# Self-Study: A Nanobody Against the Thiol:Disulfide Interchange Protein

Target, thiol:disulfide interchange protein (Pseudomonadota; possibly one domain of it): MRKILTSFLMLLFVSPVFAAPKFTQDVNYFALSKAQPTVTGNKIEVRELFWYGCPHCYRMEPLFEKWLSNKPANVEFIRTPAVLRNSWAFDARVYYTFKELNLVDKLHRPFFDSIHKERKRIRNAEQLADFAAEHGIDRQAVLDAFNSFSVDSNTRRARVLSENYETNGVPTVIIGGKYRSSAASAGSYVKLIEIIDFLVKKVASETK

Starting nanobody, numbered like the target, sequentially along the chain shown: EVQLVESGGGLVQAGGSLRLSCVASGIDVSIDVIAWYRQPPGNERDWVATIYEDFIDYADSVKGRFTVSRDNAKNTLYLQMNSLEPEDTATYYCWDKEEDIWGQGTLVTVSS

The structures and the verdicts on binding below are all computed predictions, not measurements.

## The CDR2 and CDR3 loops

Q: Does Phe55Pro, in the binder's CDR2, cost us anything in predicted binding to the target?

A: Yes, binding is predicted to be lost relative to the starting design, which remains the best design so far. Neither version can be placed reliably on the target, so the contacts cannot say why. The mutation does remove an aromatic ring, which may matter.

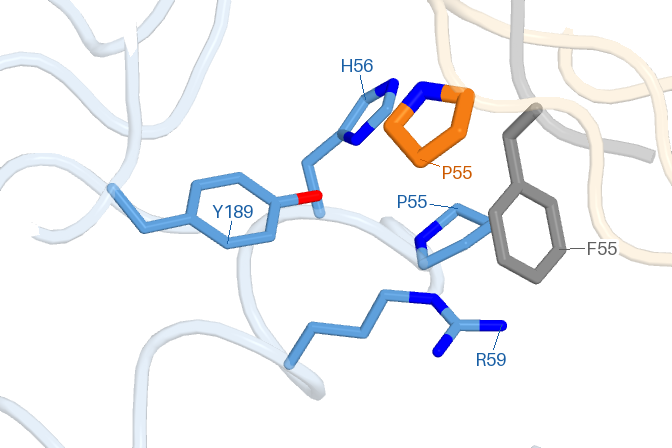
Close-up of Phe55Pro, with the old side chain gray, the new one orange, and the target's Pro55, His56, Arg59 and Tyr189 blue. Here and below, any dashes link polar atoms that lie close in one sampled model; some don't hold up in repeat predictions, and the text doesn't count them.

Q: Were the binder to carry Asp100Tyr, in CDR3, how would it fare against the target relative to the best design so far?

A: Likely worse, by prediction, so Asp100 stays. The mutation trades a negative charge for a large neutral ring. Again neither version has a trustworthy position on the target, and the cause stays open.

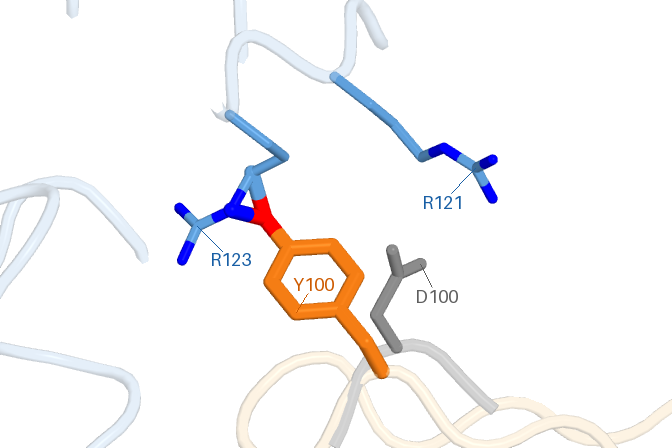
Close-up of Asp100Tyr, with the target's Arg121 and Arg123 drawn.

## CDR1 and CDR3

Q: Estimate whether Asp32Trp, in CDR1, improves, impairs or maintains predicted binding.

A: It likely improves binding, and this variant becomes the best design so far. The contacts of Asp32 were unknown, but Trp32 is modelled lying against the target's Arg85. A plausible reason is that the broad aromatic side chain offers that arginine more surface than the small aspartate did.

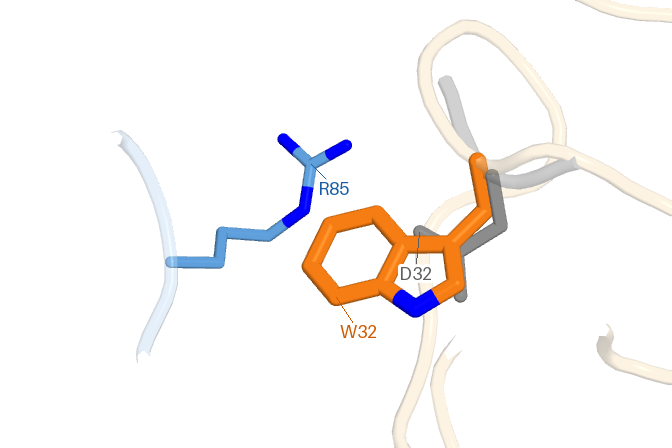
Close-up of Asp32Trp, with the target's Arg85 drawn.

Q: Would Glu98Asn, in CDR3, be considered an affinity-maturing change by prediction?

A: No, it is predicted to erode affinity, and by a large margin; Glu98 is kept. In the best design so far, Glu98 rests on the target's Trp51, forms a salt bridge with Arg85, and hydrogen-bonds to Ser87 and Trp88. With Asn98, the model no longer finds a dependable placement. Asparagine has no charge, so the loss of the salt bridge probably contributes.

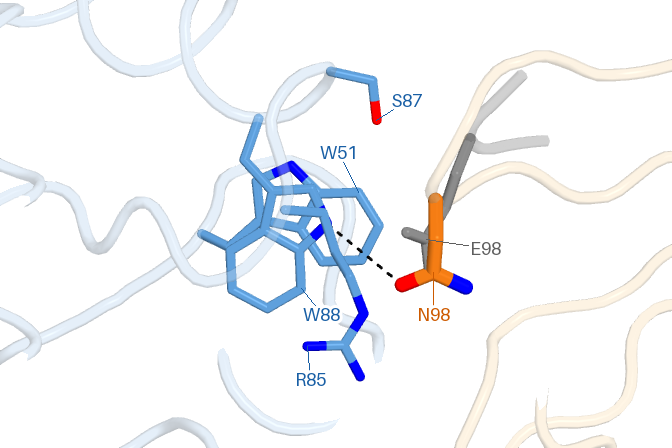
Close-up of Glu98Asn, with the target's Trp51, Arg85, Ser87 and Trp88 drawn.

Q: quick q: does Trp32Ile, in CDR1, make the binder bind the target better, by prediction?

A: No, it is expected to bind worse, and Trp32 stays. Trp32 covers the target's Arg85, while the Ile32 variant has no well-defined contacts. Isoleucine is smaller and not aromatic, so it probably covers the arginine less well.

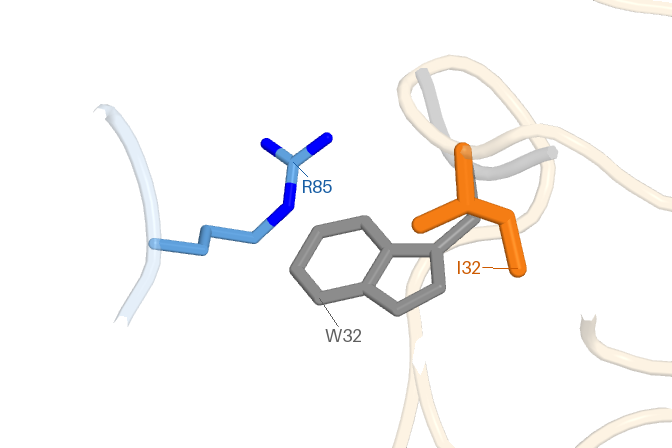
Close-up of Trp32Ile, with the target's Arg85 drawn.

## CDR2 and its neighbors

Q: Does Asp54Ser, in CDR2, cost us anything in predicted binding to the target?

A: Yes, a large loss is predicted, so Asp54 stays. It hydrogen-bonds to the target's His56, and with Ser54 the interface can no longer be modelled with confidence. Serine is polar but uncharged, which suggests that polarity alone is not enough here.

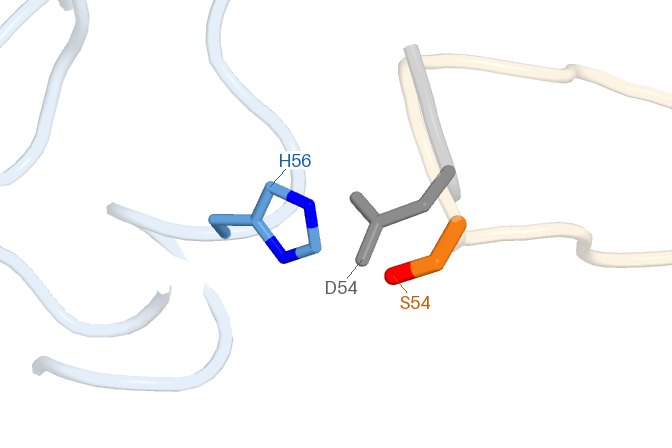
Close-up of Asp54Ser, with the target's His56 drawn.

Q: Were the binder to carry Asp54Val at that same position, how would it fare against the target relative to the best design so far?

A: Likely far worse, by prediction, and the best design so far is unchanged. The same hydrogen bond to the target's His56 is at stake, and again no trustworthy contact replaces it. Valine's side chain is nonpolar and cannot hydrogen-bond, which probably explains the loss.

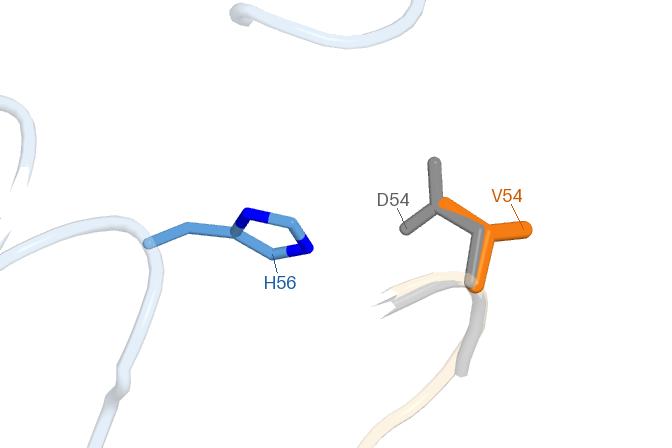
Close-up of Asp54Val, laid onto the earlier design's pose, with the target's His56 drawn.

Q: Estimate whether Asp57Thr in CDR2 and Trp95Phe in CDR3, made together, improve, impair or maintain predicted binding.

A: Together they likely impair it, and badly; neither is carried forward. Asp57 forms a salt bridge with the target's Arg59, and Trp95 lies against Arg121. Neither replacement has a reliable contact. Threonine cannot keep a salt bridge, but with two mutations at once the blame cannot be divided.

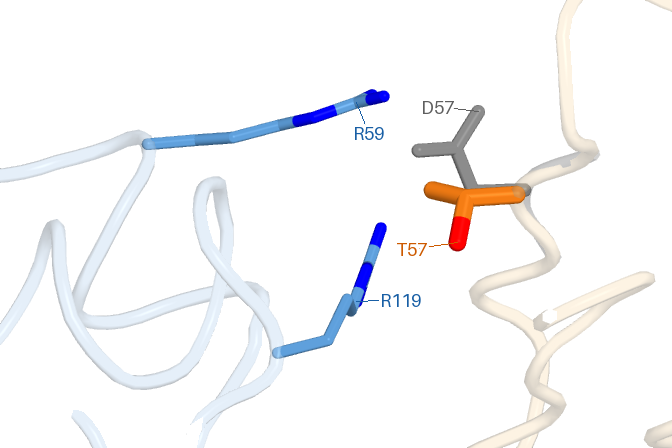
Close-up of Asp57Thr, laid onto the earlier design's pose, with the target's Arg59 and Arg119 drawn.

Q: Would Tyr52Arg with Asp57Tyr, both in CDR2, be considered an affinity-maturing change by prediction?

A: No, the pair is predicted to erode affinity severely, and both original residues stay. Tyr52 sits against the target's Cys54, Pro55 and His56, while Asp57 pairs with Arg59. The variant has no dependable contact at either position. Losing the negative charge at 57 would end that salt bridge, but this variant alone cannot separate the two effects.

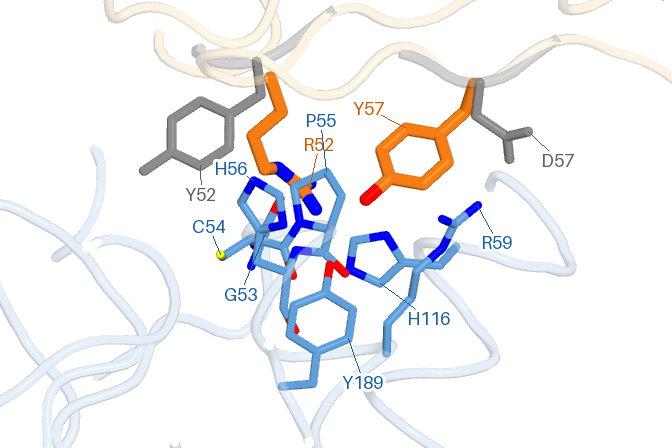
Close-up of Tyr52Arg and Asp57Tyr, laid onto the earlier design's pose, with the target's Gly53, Cys54, Pro55, His56, Arg59, His116 and Tyr189 drawn.

Q: quick q: does Tyr52His, on its own, make the binder bind the target better, by prediction?

A: No, it is expected to bind much worse, so Tyr52 remains. The tyrosine's contacts with the target's Cys54, Pro55 and His56 are not reliably replaced. Histidine is aromatic too, but smaller, so size probably matters here as well as the ring.

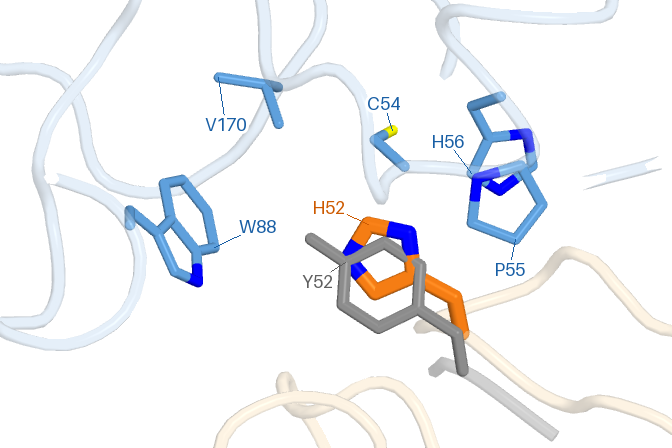
Close-up of Tyr52His, with the target's Cys54, Pro55, His56, Trp88 and Val170 drawn.

Q: Does Phe55His, in CDR2, cost us anything in predicted binding to the target?

A: Yes, a large loss is predicted, and Phe55 stays. Phe55 is now modelled against the target's Pro55, His56 and Arg59, and the His55 variant has no trustworthy interface. Histidine is smaller and more polar than phenylalanine, so it is probably a poorer fit for this mostly packing role.

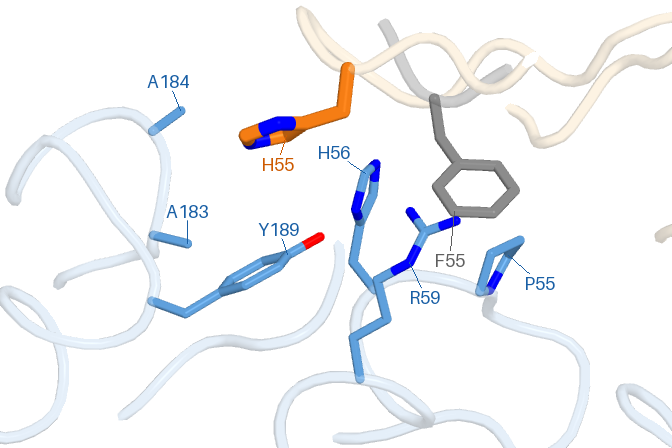
Close-up of Phe55His, with the target's Pro55, His56, Arg59, Ala183, Ala184 and Tyr189 drawn.

## The CDR3 loop

Q: Were the binder to carry Lys97Tyr, in CDR3, how would it fare against the target relative to the best design so far?

A: Likely far better, by prediction, and it becomes the best design so far. Lys97 touches only the target's Gly53. Tyr97 reaches Trp51, Gly53, Ile115 and Arg121, and its backbone hydrogen-bonds to Arg121, as does that of neighboring Glu98. The large aromatic side chain probably suits this mixed surface better than a lysine does.

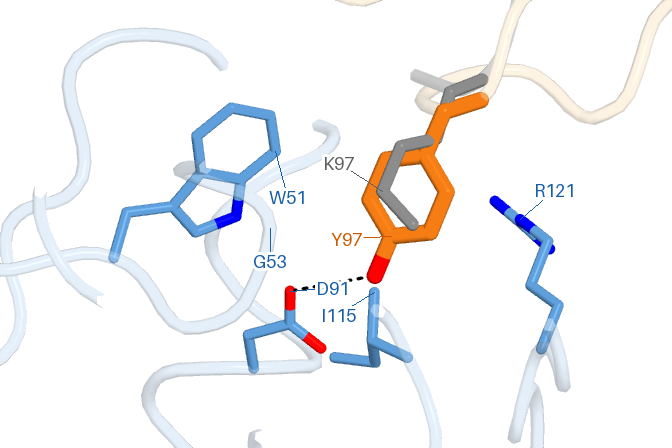
Close-up of Lys97Tyr, with the target's Trp51, Gly53, Asp91, Ile115 and Arg121 drawn.

Q: Estimate whether Glu98Asn, now beside Tyr97, improves, impairs or maintains predicted binding.

A: It likely impairs binding, so Glu98 is kept. Asn98 still rests on the target's Trp51, but the salt bridge with Arg85, the hydrogen bonds to Ser87 and Trp88, and the backbone bond to Arg121 disappear. The binder's Ile31 swaps its backbone bond to Arg85 for side-chain packing, and Tyr52 gains contact with Trp51. Those gains probably do not make up for the lost charge pairing.

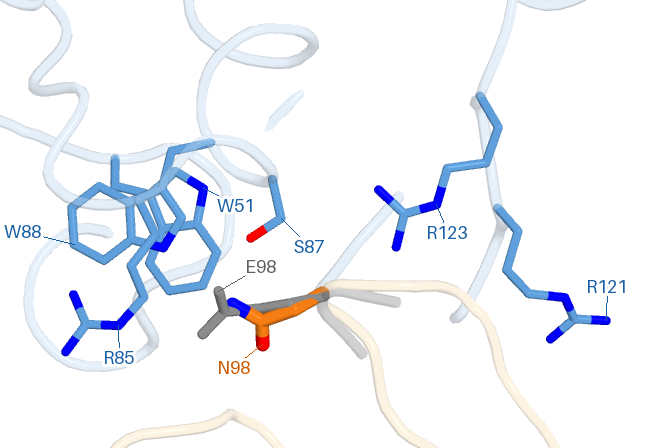
Close-up of Glu98Asn, with the target's Trp51, Arg85, Ser87, Trp88, Arg121 and Arg123 drawn.

Q: Would Asp54Leu in CDR2 with Asp100Glu in CDR3 be considered an affinity-maturing change by prediction?

A: No, the pair is predicted to erode affinity sharply, and neither is carried forward. Asp54 hydrogen-bonds to the target's His56; Asp100 lies against Arg121 and forms a salt bridge with Arg123. Both sets of contacts lose their reliable placement. Leucine cannot replace the hydrogen bond, but whether the longer Glu100 also hurts cannot be told from this pair.

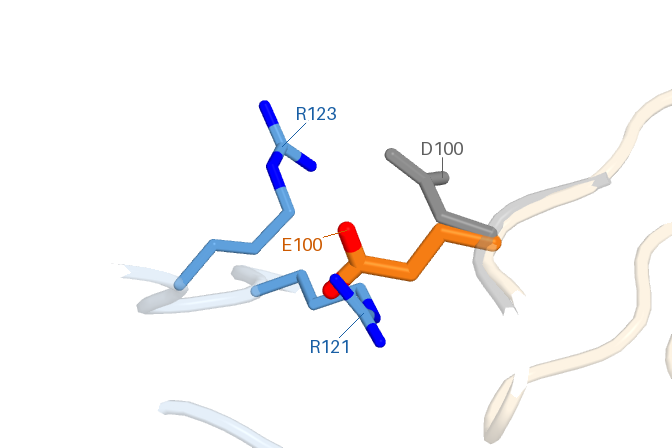
Close-up of Asp100Glu, laid onto the earlier design's pose, with the target's Arg121 and Arg123 drawn.

## CDR1 and its link to CDR3

Q: quick q: does Trp32Asn, in CDR1, make the binder bind the target better, by prediction?

A: Yes, binding is expected to go up, and Asn32 enters the best design so far. This is not obvious from the contacts: Asn32 makes only slight contact with the target's Arg85, where Trp32 lay against it. Elsewhere, Ile31 now packs against Arg85, Tyr52 meets Trp51, and Asp57 moves its salt bridge from Arg59 to Arg119. The backbone bonds from Tyr97 and Glu98 to Arg121 are lost. These mixed changes do not settle the reason.

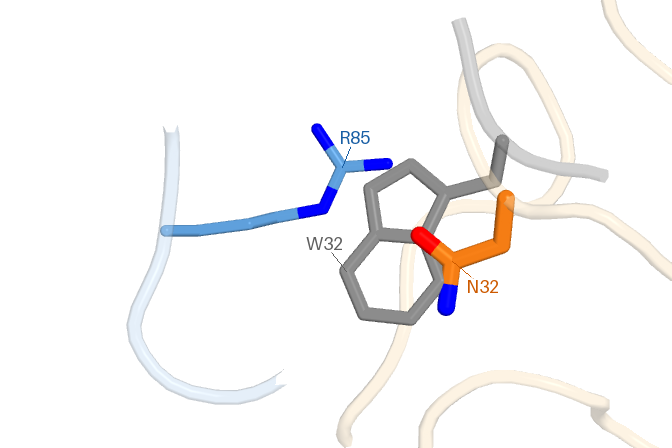
Close-up of Trp32Asn, with the target's Arg85 drawn.

Q: Do Ile31Leu in CDR1 and Glu98Asn in CDR3, made together, cost us anything in predicted binding to the target?

A: No, the pair is predicted to gain binding, and both mutations are carried forward. Leu31 keeps its packing against the target's Arg85 but loses a backbone hydrogen bond to it. Asn98 keeps contact with Trp51 and Ser87, including a hydrogen bond to Ser87, but gives up the salt bridge with Arg85 and the contacts with Trp88. The contacts do not explain the gain, and neither mutation can take the credit alone. Asn98 was unfavorable when Trp32 was present, so its effect may depend on its surroundings.

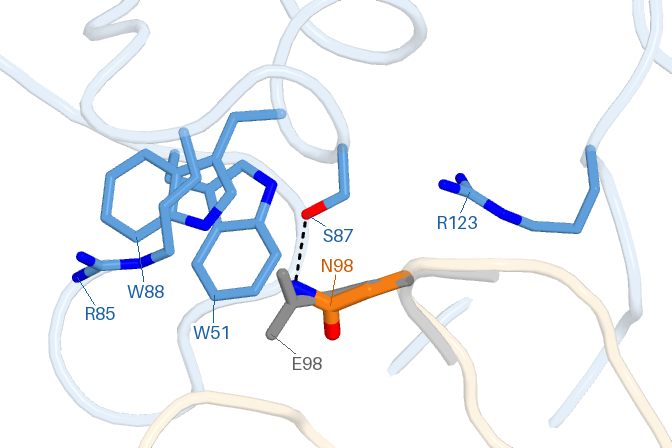
Close-up of Glu98Asn, with the target's Trp51, Arg85, Ser87, Trp88 and Arg123 drawn.

Q: Were the binder to carry Leu31Arg, in CDR1, how would it fare against the target relative to the best design so far?

A: Likely worse, by prediction, so Leu31 stays. Arg31 still touches the target's Arg85, but now sets one positive charge near another, and that repulsion probably hurts. The binder's Trp95 also loses its contact with the target's Arg123.

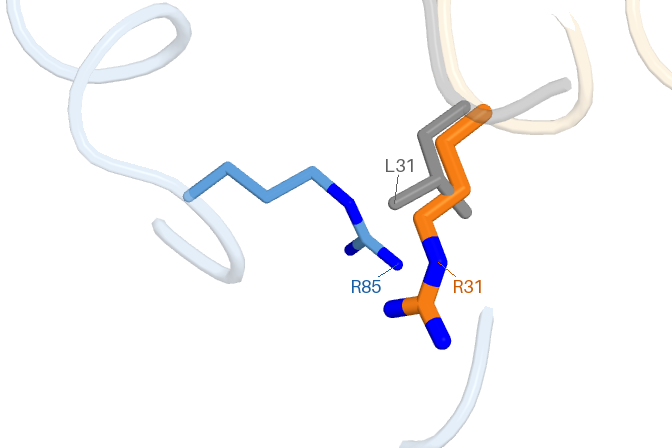
Close-up of Leu31Arg, with the target's Arg85 drawn.

## The CDR2 acidic pair

Q: Estimate whether Glu53His and Asp54His, made together in CDR2, improve, impair or maintain predicted binding.

A: They likely impair it, by a large margin, and the best design so far stands. Glu53 only grazes the target's His56, while Asp54 hydrogen-bonds to it. Neither new histidine holds a lasting contact, and Trp95 loses its packing against Arg123. Removing two negative charges probably hurts, though the pair does not show how much each contributes.

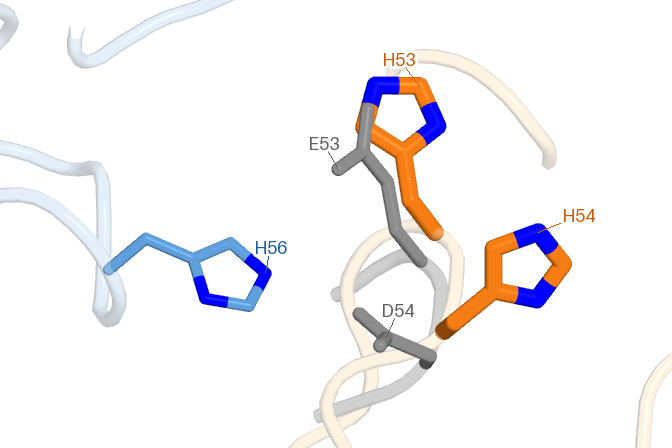
Close-up of Asp54His and Glu53His, with the target's His56 drawn.

## The final design

The overall best design carries Leu31, Asn32, Tyr97 and Asn98, and is predicted to bind far better than the start.

Final nanobody: EVQLVESGGGLVQAGGSLRLSCVASGIDVSLNVIAWYRQPPGNERDWVATIYEDFIDYADSVKGRFTVSRDNAKNTLYLQMNSLEPEDTATYYCWDYNEDIWGQGTLVTVSS

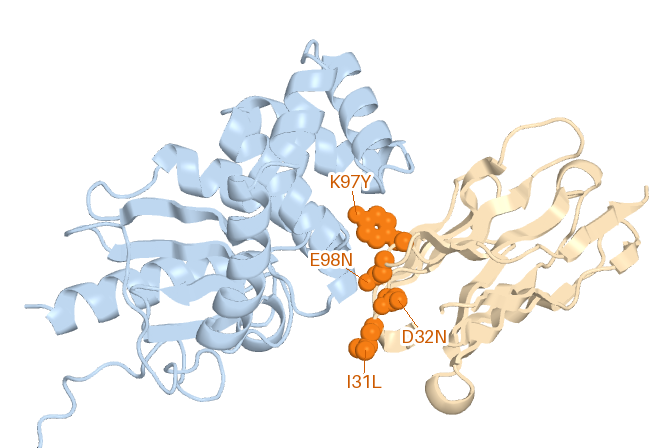
The whole final complex, with the target pale blue, the binder pale orange, and side chains that differ from the start shown as orange spheres.

## What this target wants from a binder

The predictions favor aromatic side chains at three binder positions. Tyr52 covers the target's Trp51, Cys54, Pro55 and His56; Phe55 covers Pro55 and Arg59; Tyr97 spans Trp51, Gly53, Asp91, Ile115 and Arg123. Histidine fares poorly at 52 and 55, as does proline at 55, and lysine is much weaker than tyrosine at 97.

They also favor acids facing the target's basic residues. Asp54 is the clearest case: serine and valine each bring a large predicted loss, and leucine and histidine do so in company. Asp57 and Asp100 form salt bridges with Arg119 and Arg121 in the final model. Tyrosine at 100 is unfavorable, but glutamate there, replacements at 57, and phenylalanine at 95 were tried only in combinations.

Near Arg85, avoid adding positive charge: arginine at 31 looks worse than leucine. Positions 32 and 98 depend on context. Tryptophan at 32 beats aspartate and isoleucine, yet asparagine later beats tryptophan. Asparagine at 98 looks harmful beside Trp32, but is part of a favorable pair beside Asn32. Such positions deserve retesting whenever their neighbors change.